Designing a nanobody against an Azohydromonas DUF3240 protein

The chemical problem at this site was one of mixed character. Its helices and loop present nonpolar side chains close beside acids and amides. Nonpolar surface generally rewards burial, whereas polar groups give up water at a cost unless they find new partners. The target was a DUF3240 family protein from Azohydromonas, possibly a single domain of it, and the binder was a nanobody. All structures and outcomes here were computed, and none was measured in an experiment.

Target sequence: MATTVCLTLLVPTPVQQRVIDFLLAQDAAQVEFSMHAVAARGPLVRMQLDEERVLGFAARTEVKLLLPQPVCEALLPPLRALLAGCDGGFWITPVQRFEAFDATAAAAAGAA

Starting nanobody: EVQLVESGGGLVQAGGSLRLSCVASGITLGRNSNAWYRQPPGNERDWVATITGSRTIYADSVKGRFTVSRDNAKNTLYLQMNSLEPEDTATYYCWDLRRMIWGQGTLVTVSS

Modelled complex:
């Protein structure tokens, strides 16, 4: 039985459309994703604007995907190729439990 | 039932070309990502190329030498392999993201 994971991508905000276009080209019933703006600091992120240097944080976008683990493993290689050379990175966390409020939506997330 | 069947493998000399085919039955290719992977003898399965819609993405090791394509009328995924090197020796597998299934594989041996 496939374990659900959350794949989180931290990417430069101008790059987010490249990720969105790739994800939308998959069948929408196969890939749950969301995104939000974050203020980021750390070795994965270079502050490139004067306002970022003053504030001490860089503006980035986090894209979160809920995926069966085999789907995550299949999407990672093309995503890494798509994002080659960008600041940021990714991490994978296990999802202990995932359920849709509407049972018909859950069929898309986990159905064979 | 649902099957992916790879063919076109064989023995070829370095510098040569081969075209692999993957015929799908019980599923329509092209609704999401389709991919080629390869497993060199004694090693793990490596990603080769992905086609999503009309977009193609390649591993660095094969970029410029391999071309993935899909014929919707024949429900067939192709991998054109040019300028083959001994390091390309592997069993090549077709993958369908929607059904999360592999084919049985076709062996390519590139001799020097």
């Amino acid at each position: 039985m496939a374990t659900t994971v959350c794949l989180t991508l931290l990417v430069p905000t101008p790059v987010q459309q490249r990720v969105i276009d790739f994800l939308l080209a998959q069948d929408a019933a196969q890939v749950e994703f969301s995104m939000h703006a974050v203020a980021a600091r750390g070795p994965l992120v270079r502050m490139q604007l004067d306002e970022e240097r003053v504030l001490g944080f860089a503006a980035r976008t986090e894209v979160k995907l809920l995926l069966p683990q085999p789907v995550c493993e299949a999407l990672l290689p093309p995503l890494r190729a798509l994002l080659a050379g960008c600041d940021g990175g990714f991490w994978i966390t296990p999802v202990q439990r995932f359920e849709a409020f509407d049972a018909t939506a859950a069929a898309a997330a986990g159905a064979a | 039932e649902v099957q992916l069947v790879e063919s076109g493998g064989g023995l070829v000399q370095a510098g040569g070309s081969l075209r692999l085919s993957c015929v799908a039955s019980g599923i329509t290719l092209g609704r999401n990502s389709n991919a080629w992977y390869r497993q060199p003898p004694g090693n793990e399965r490596d990603w080769v190329a992905t086609i999503t819609g009309s977009r193609t993405i390649y591993a660095d090791s094969v970029k410029g030498r391999f071309t993935v394509s899909r014929d919707n009328a024949k429900n067939t995924l192709y991998l054109q392999m040019n300028s083959l090197e001994p390091e390309d020796t592997a069993t090549y597998y077709c993958w369908d993201l929607r059904r999360m299934i592999w084919g049985q594989g076709t062996l390519v041996t590139v001799s020097s």

Residues are numbered sequentially along each chain, without an antibody numbering scheme. Each round made swaps in the binder and compared the result with the baseline, the best design up to that point. The first baseline was the starting nanobody, which could not be placed reliably on the target.

1. R99→H + M100→I on the binder left predicted binding flat against the baseline. In CDR3, the third binding loop, a long cation became a mostly neutral ring and a flexible side chain became branched. Neither design had a trustworthy position on the target, so there were no contacts to compare. The baseline stayed.

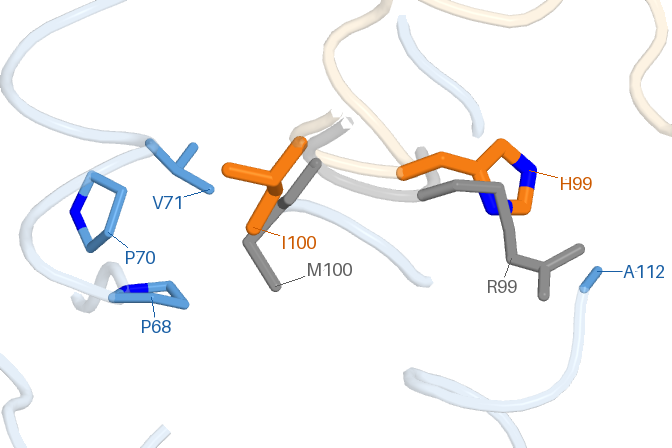
R99→H + M100→I near target P68, P70, V71 and A112, with old side chains gray, new ones orange and target residues blue. Dashes in these pictures mark polar contacts in a single prediction; the text follows the consensus of the predictions, so the two can differ.

2. For Y58→L + R99→T, the predicted call was no real difference. The binder gave up an aromatic ring in CDR2 and a positive charge in CDR3, but its placement remained uncertain. The swaps were not kept.

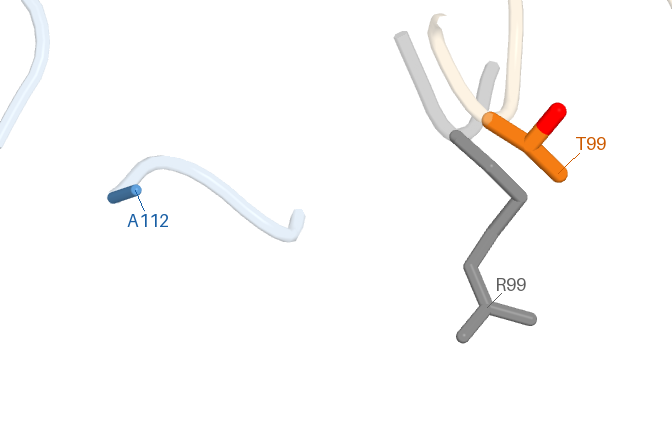
R99→T, shown with target A112.

3. Due to I57→V + W95→M, the predicted interaction was undermined. Both swaps shrank nonpolar side chains, in CDR2 and CDR3 respectively. Less surface to bury was a possible reason, but without a dependable model of either complex, contacts could not explain the decline. The starting design remained the baseline.

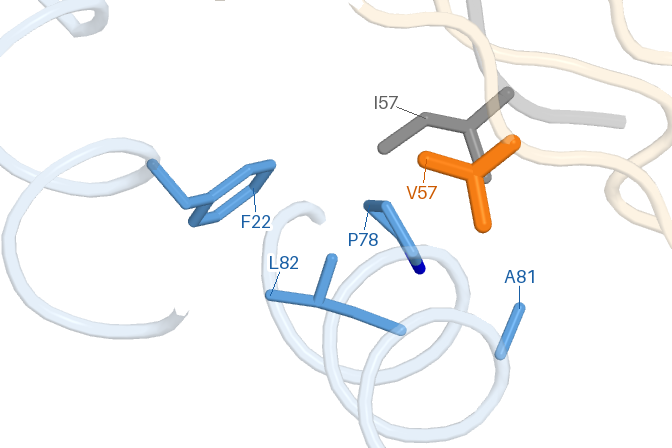
I57→V, shown with target F22, P78, A81 and L82.

4. On the matter of T52→V + R98→K, predicted binding improved, and the nanobody now took up a definite position. In CDR2, V52 lay against target F22, A25 and Q26, while K98 in CDR3 formed a salt bridge with target D27. Valine has threonine's shape with a methyl in place of the hydroxyl, which plausibly suited the ring of F22. Arginine had been positive too, so charge alone did not explain any benefit of lysine. The shares could not be separated, and both swaps entered the baseline.

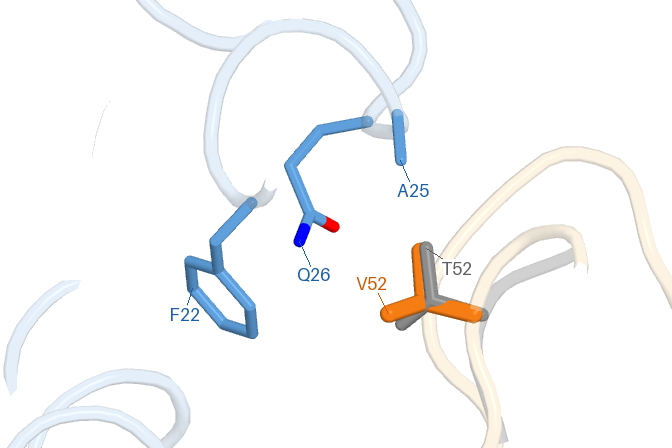
T52→V, shown with target F22, A25 and Q26.

5. As far as predicted binding went, R55→I + I57→L was highly beneficial. In CDR2, R55 had rested on target L82, whereas I55 settled against target D21 and F22. I57 had met target F22 and P78, and L57 kept these while reaching A81 and L82 as well. The pair probably worked by replacing a charged side chain with hydrocarbon and covering this nonpolar patch more fully. Both swaps were carried forward.

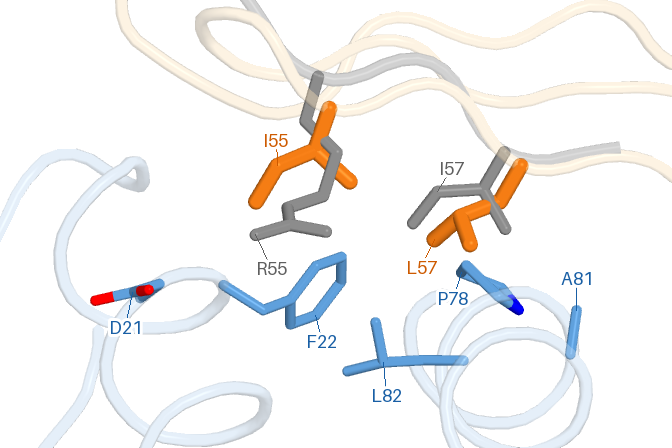
R55→I + I57→L, shown with target D21, F22, P78, A81 and L82.

6. Once N32→G + L57→I was in the sequence, expected affinity was about unchanged. Position 32 in CDR1 made no lasting contact as either residue. I57 held on to target F22, P78 and L82 and let go of A81, suggesting that either isomer could serve here. The baseline kept N32 and L57.

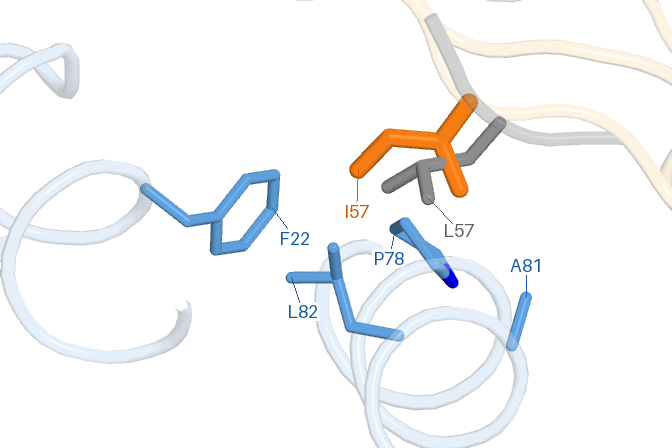
L57→I, shown with target F22, P78, A81 and L82.

7. G53→D + L57→Q on the binder sent predicted binding far below the baseline, and the complex could no longer be modelled with confidence. In CDR2, G53 had just grazed target A25, and L57 had covered the nonpolar patch around target F22 and P78. An acid may have been crowded at the former, or an amide poorly paired at the latter. Neither swap was kept.

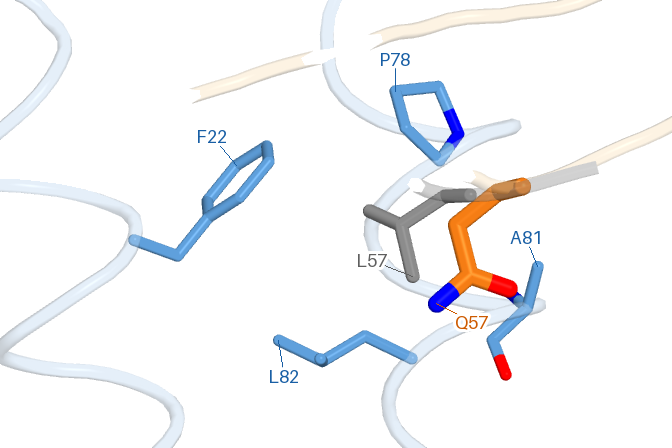
L57→Q, shown with target F22, P78, A81 and L82.

8. For I55→L + L57→V, the predicted call was worse. Where I55 had sat firmly against target D21 and F22, L55 only brushed these and A25. The shorter V57 retained target P78 and L82 but lost F22 and A81. Both positions stayed nonpolar yet loosened their hold on F22, so shape and reach seemed to matter too. The baseline stood.

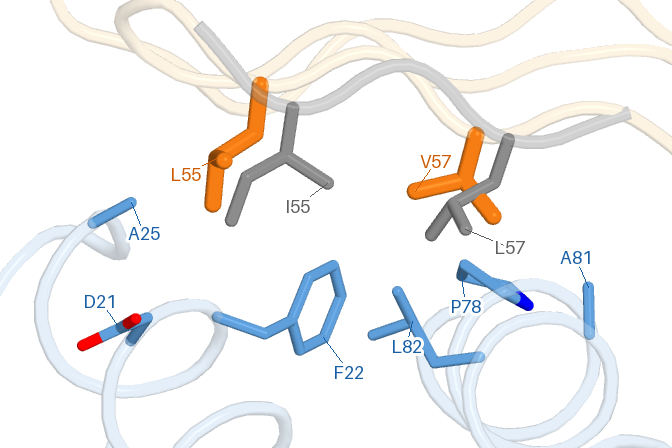
I55→L + L57→V, shown with target D21, F22, A25, P78, A81 and L82.

9. Due to V52→F + G53→S, the predicted interaction was severely undermined. F52 still met target F22 and A25 but traded Q26 for L82, and S53 lost glycine's faint touch on A25. Binder S33 gained contact with target A25 and Q26, including a hydrogen bond between its backbone and that of A25. However, binder I55 and L57 both came off target F22, and binder T50 left target P78. The added bulk had probably displaced its neighbours, and the pair was dropped.

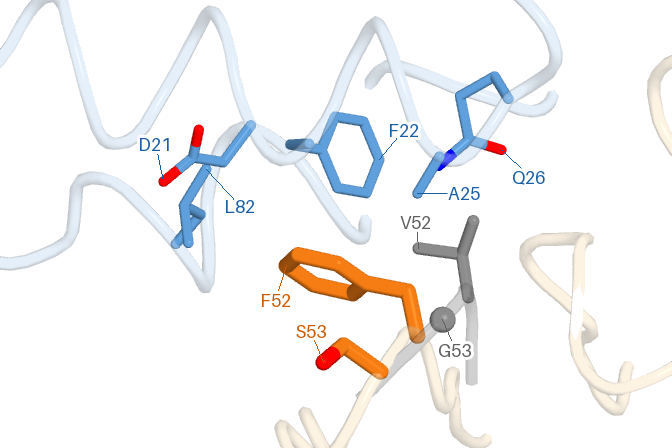
V52→F + G53→S, shown with target D21, F22, A25, Q26 and L82.

10. On the matter of L57→M + K98→T, predicted binding suffered. M57 kept target F22, P78 and L82 but not A81, and binder I55 slipped off F22. T98, short and uncharged, lost the salt bridge to target D27 and found no other partner. Either the missing ion pair or the looser CDR2 packing could have been responsible. The baseline was retained.

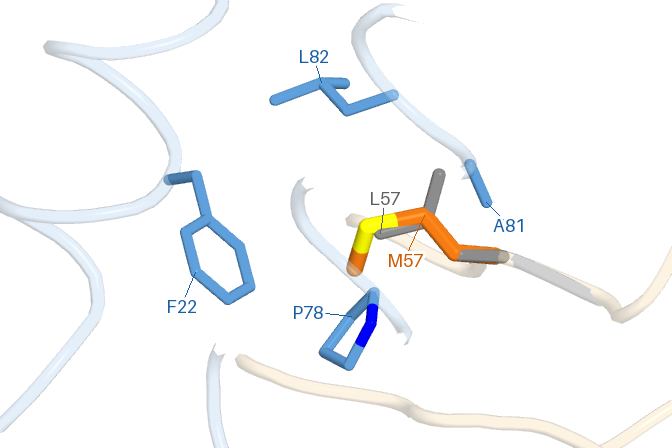
L57→M, shown with target F22, P78, A81 and L82.

11. As far as predicted binding went, V52→N + W95→V was strongly detrimental. N52 stayed against target F22 and A25 and hydrogen-bonded to the F22 backbone, but lost Q26. V95 gave up tryptophan's light contact with target A74, and binder L97 left target L75. Meanwhile binder Y37 bonded to the backbone of target A74, and binder M100 moved against that residue. The new hydrogen bonds apparently did not repay the lost nonpolar packing, and neither swap survived.

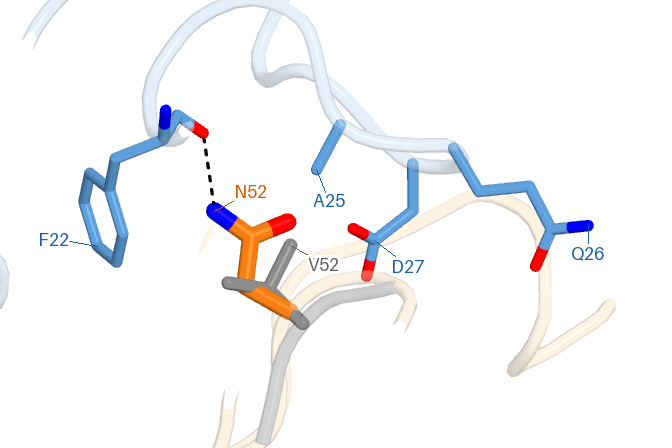
V52→N, shown with target F22, A25, Q26 and D27.

12. Once V52→I + L57→V was in the sequence, expected affinity was much lower. I52 touched target F22, A25 and Q26, just as valine had. V57 reached target P78 and A81 but lost F22 and L82. Valine again looked too short at 57, although a cost from the extra carbon at 52 could not be excluded. The baseline did not change.

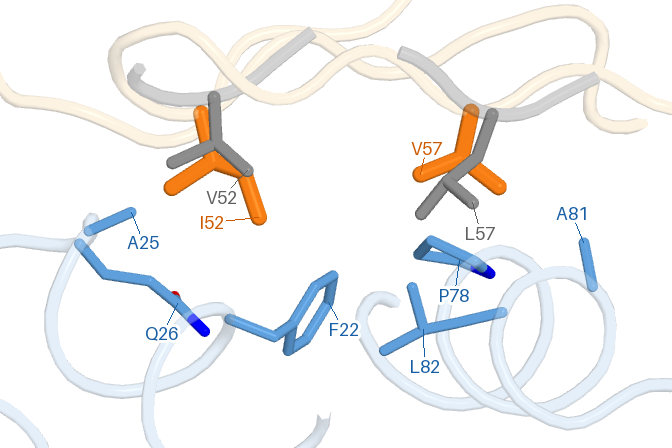
V52→I + L57→V, shown with target F22, A25, Q26, P78, A81 and L82.

13. R31→Y + I55→P on the binder brought predicted binding down steeply, leaving no credible placement. R31 in CDR1 had only skimmed target A25, while I55 had leaned on target D21 and F22. Proline restricts the backbone and may have distorted CDR2, but the effect of the tyrosine was unknown. Both swaps were discarded.

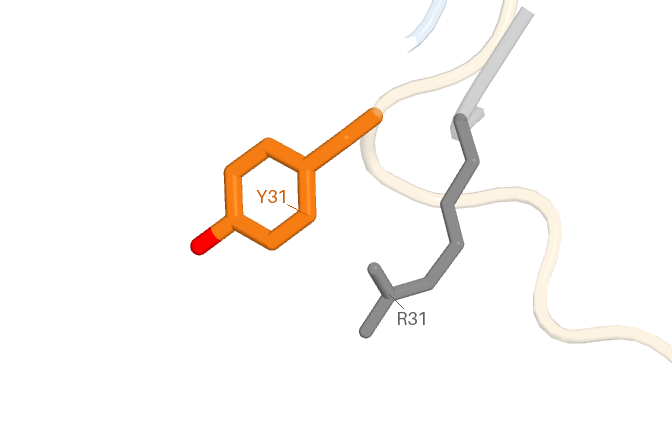
R31→Y, with no target residue near enough to be drawn.

14. For V52→Y + L57→Y, the predicted call was far worse. V52 and L57 had shared the ring of target F22, and with tyrosines in their place the model found no convincing arrangement. Large rings with polar tips probably could not fit where compact aliphatic groups had sat. The baseline stayed.

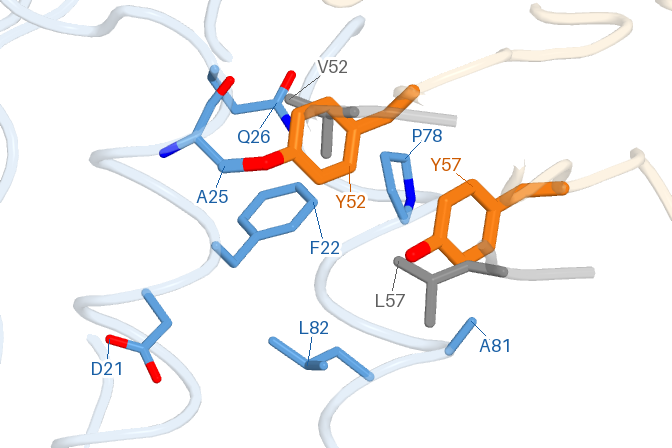
V52→Y + L57→Y, shown with target D21, F22, A25, Q26, P78, A81 and L82.

15. Due to N32→D + V52→I, the predicted interaction was badly undermined. N32 had had no regular partner, and D32 only grazed target A28. I52 again preserved valine's contacts with target F22, A25 and Q26, so the contacts did not explain the size of the fall. Isoleucine at 52 had now appeared in two poor designs, hinting at a tight space, though it was never tested alone. Neither swap was kept.

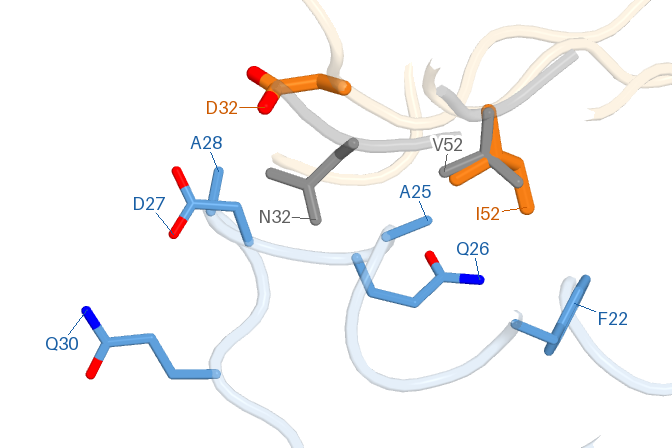
N32→D + V52→I, shown with target F22, A25, Q26, D27, A28 and Q30.

16. On the matter of S33→D + R99→H, predicted binding improved. In CDR1, S33 had hydrogen-bonded to target Q26, and D33 kept that bond while also nestling against the glutamine. Position 99 had no persistent contact before or after. Nearby, the backbone of binder L97 gained a hydrogen bond to target Q30, and binder K98 lay closer along target D27. A carboxylate is a good acceptor for an amide and may have helped seat this polar region, but a contribution from H99 remained possible. Both swaps joined the baseline.

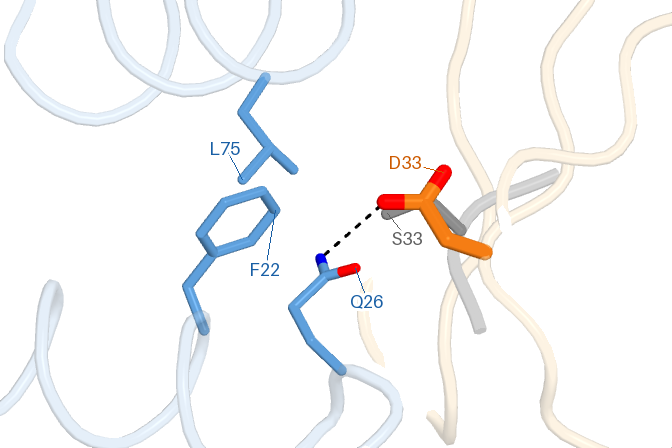
S33→D, shown with target F22, Q26 and L75.

17. As far as predicted binding went, D33→S + K98→S was detrimental. S33 still hydrogen-bonded to target Q26 but lost the close packing. S98 kept the backbone bond that lysine had made to target Q30, yet lost both the packing and the salt bridge with D27. Binder L97 also lost its bond to Q30. The serines seemed too small to sustain this polar network, so D33 and K98 stayed.

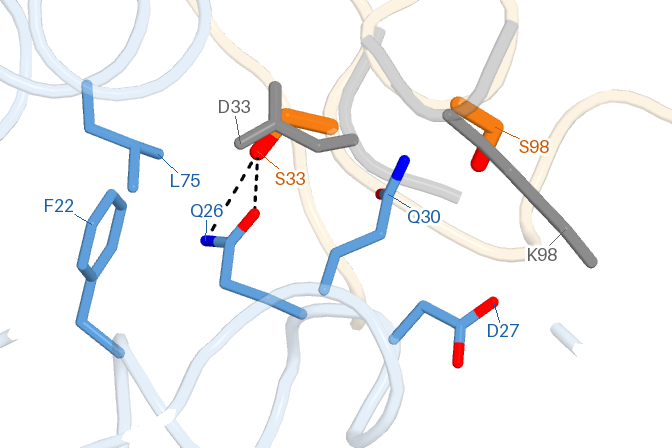
D33→S + K98→S, shown with target F22, Q26, D27, Q30 and L75.

18. Once I55→M + L97→E was in the sequence, expected affinity was far lower, and the binder's position became uncertain. I55 had rested on target F22. L97 in CDR3 had lain against target V71 and L75 while its backbone bonded to Q30. Burying a carboxylate against those hydrocarbons would probably be costly, and the flexible methionine may also have fitted less well. The pair was rejected.

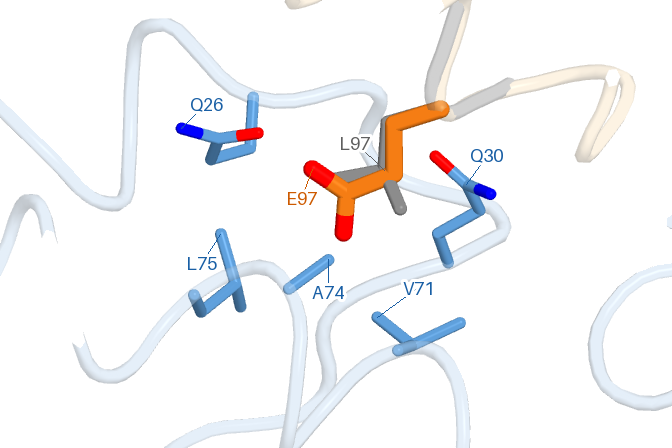
L97→E, with the variant laid onto the earlier design's pose, shown with target Q26, Q30, V71, A74 and L75.

19. L97→I + M100→F on the binder pushed predicted binding well below the baseline. I97 kept target V71 and L75 and added A74. F100 pressed against target P70 and V71, which methionine had only brushed, and binder L57 regained target A81, a contact that had lapsed in the baseline. However, the backbones of binder residues 97 and 98 both lost their hydrogen bonds to target Q30. The new shapes may have shifted CDR3, gaining packing at the expense of those bonds. The baseline stood.

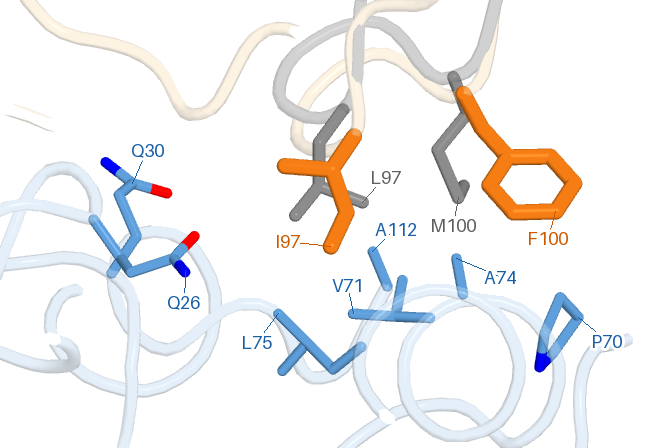
L97→I + M100→F, shown with target Q26, Q30, P70, V71, A74, L75 and A112.

The best design overall was that of round 16, carrying S33→D + T52→V + R55→I + I57→L + R98→K + R99→H. Its predicted binding was far better than that of the start, and its interface was modelled with confidence.

Final nanobody: EVQLVESGGGLVQAGGSLRLSCVASGITLGRNDNAWYRQPPGNERDWVATIVGSITLYADSVKGRFTVSRDNAKNTLYLQMNSLEPEDTATYYCWDLKHMIWGQGTLVTVSS

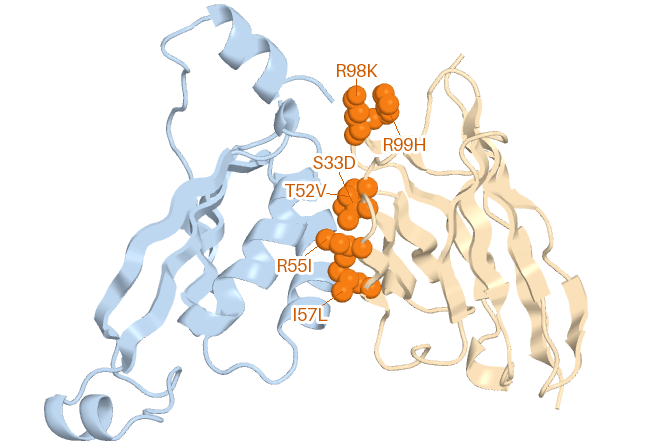
The whole final complex, with the target pale blue, the binder pale orange and the side chains that differ from the start as orange spheres.

The predictions favored a closely fitted aliphatic cluster around target F22. In the binder, this meant valine at 52, isoleucine at 55, and leucine or perhaps isoleucine at 57, reaching on to target P78 and L82. The nonpolar face continued with binder framework residue W47, which was never varied, on target P77, P78 and A81, binder W95 on target A74, and binder L97 on target V71 and L75. At the polar edge, the predictions favored binder D33 hydrogen-bonded to target Q26, binder K98 paired with target D27, and a CDR3 backbone placed to bond with target Q30.

Because swaps always came in pairs, the cautions for single positions are inferences. The predictions disfavored designs with larger or polar residues at binder position 52, additions at G53, or replacements for I55 or W95. They also disfavored short, polar or aromatic residues at 57, a charge or a different branching pattern at 97, and small neutral residues at 98. New contacts did not rescue predicted binding when the packing on target F22 or the bonds to target Q30 were lost.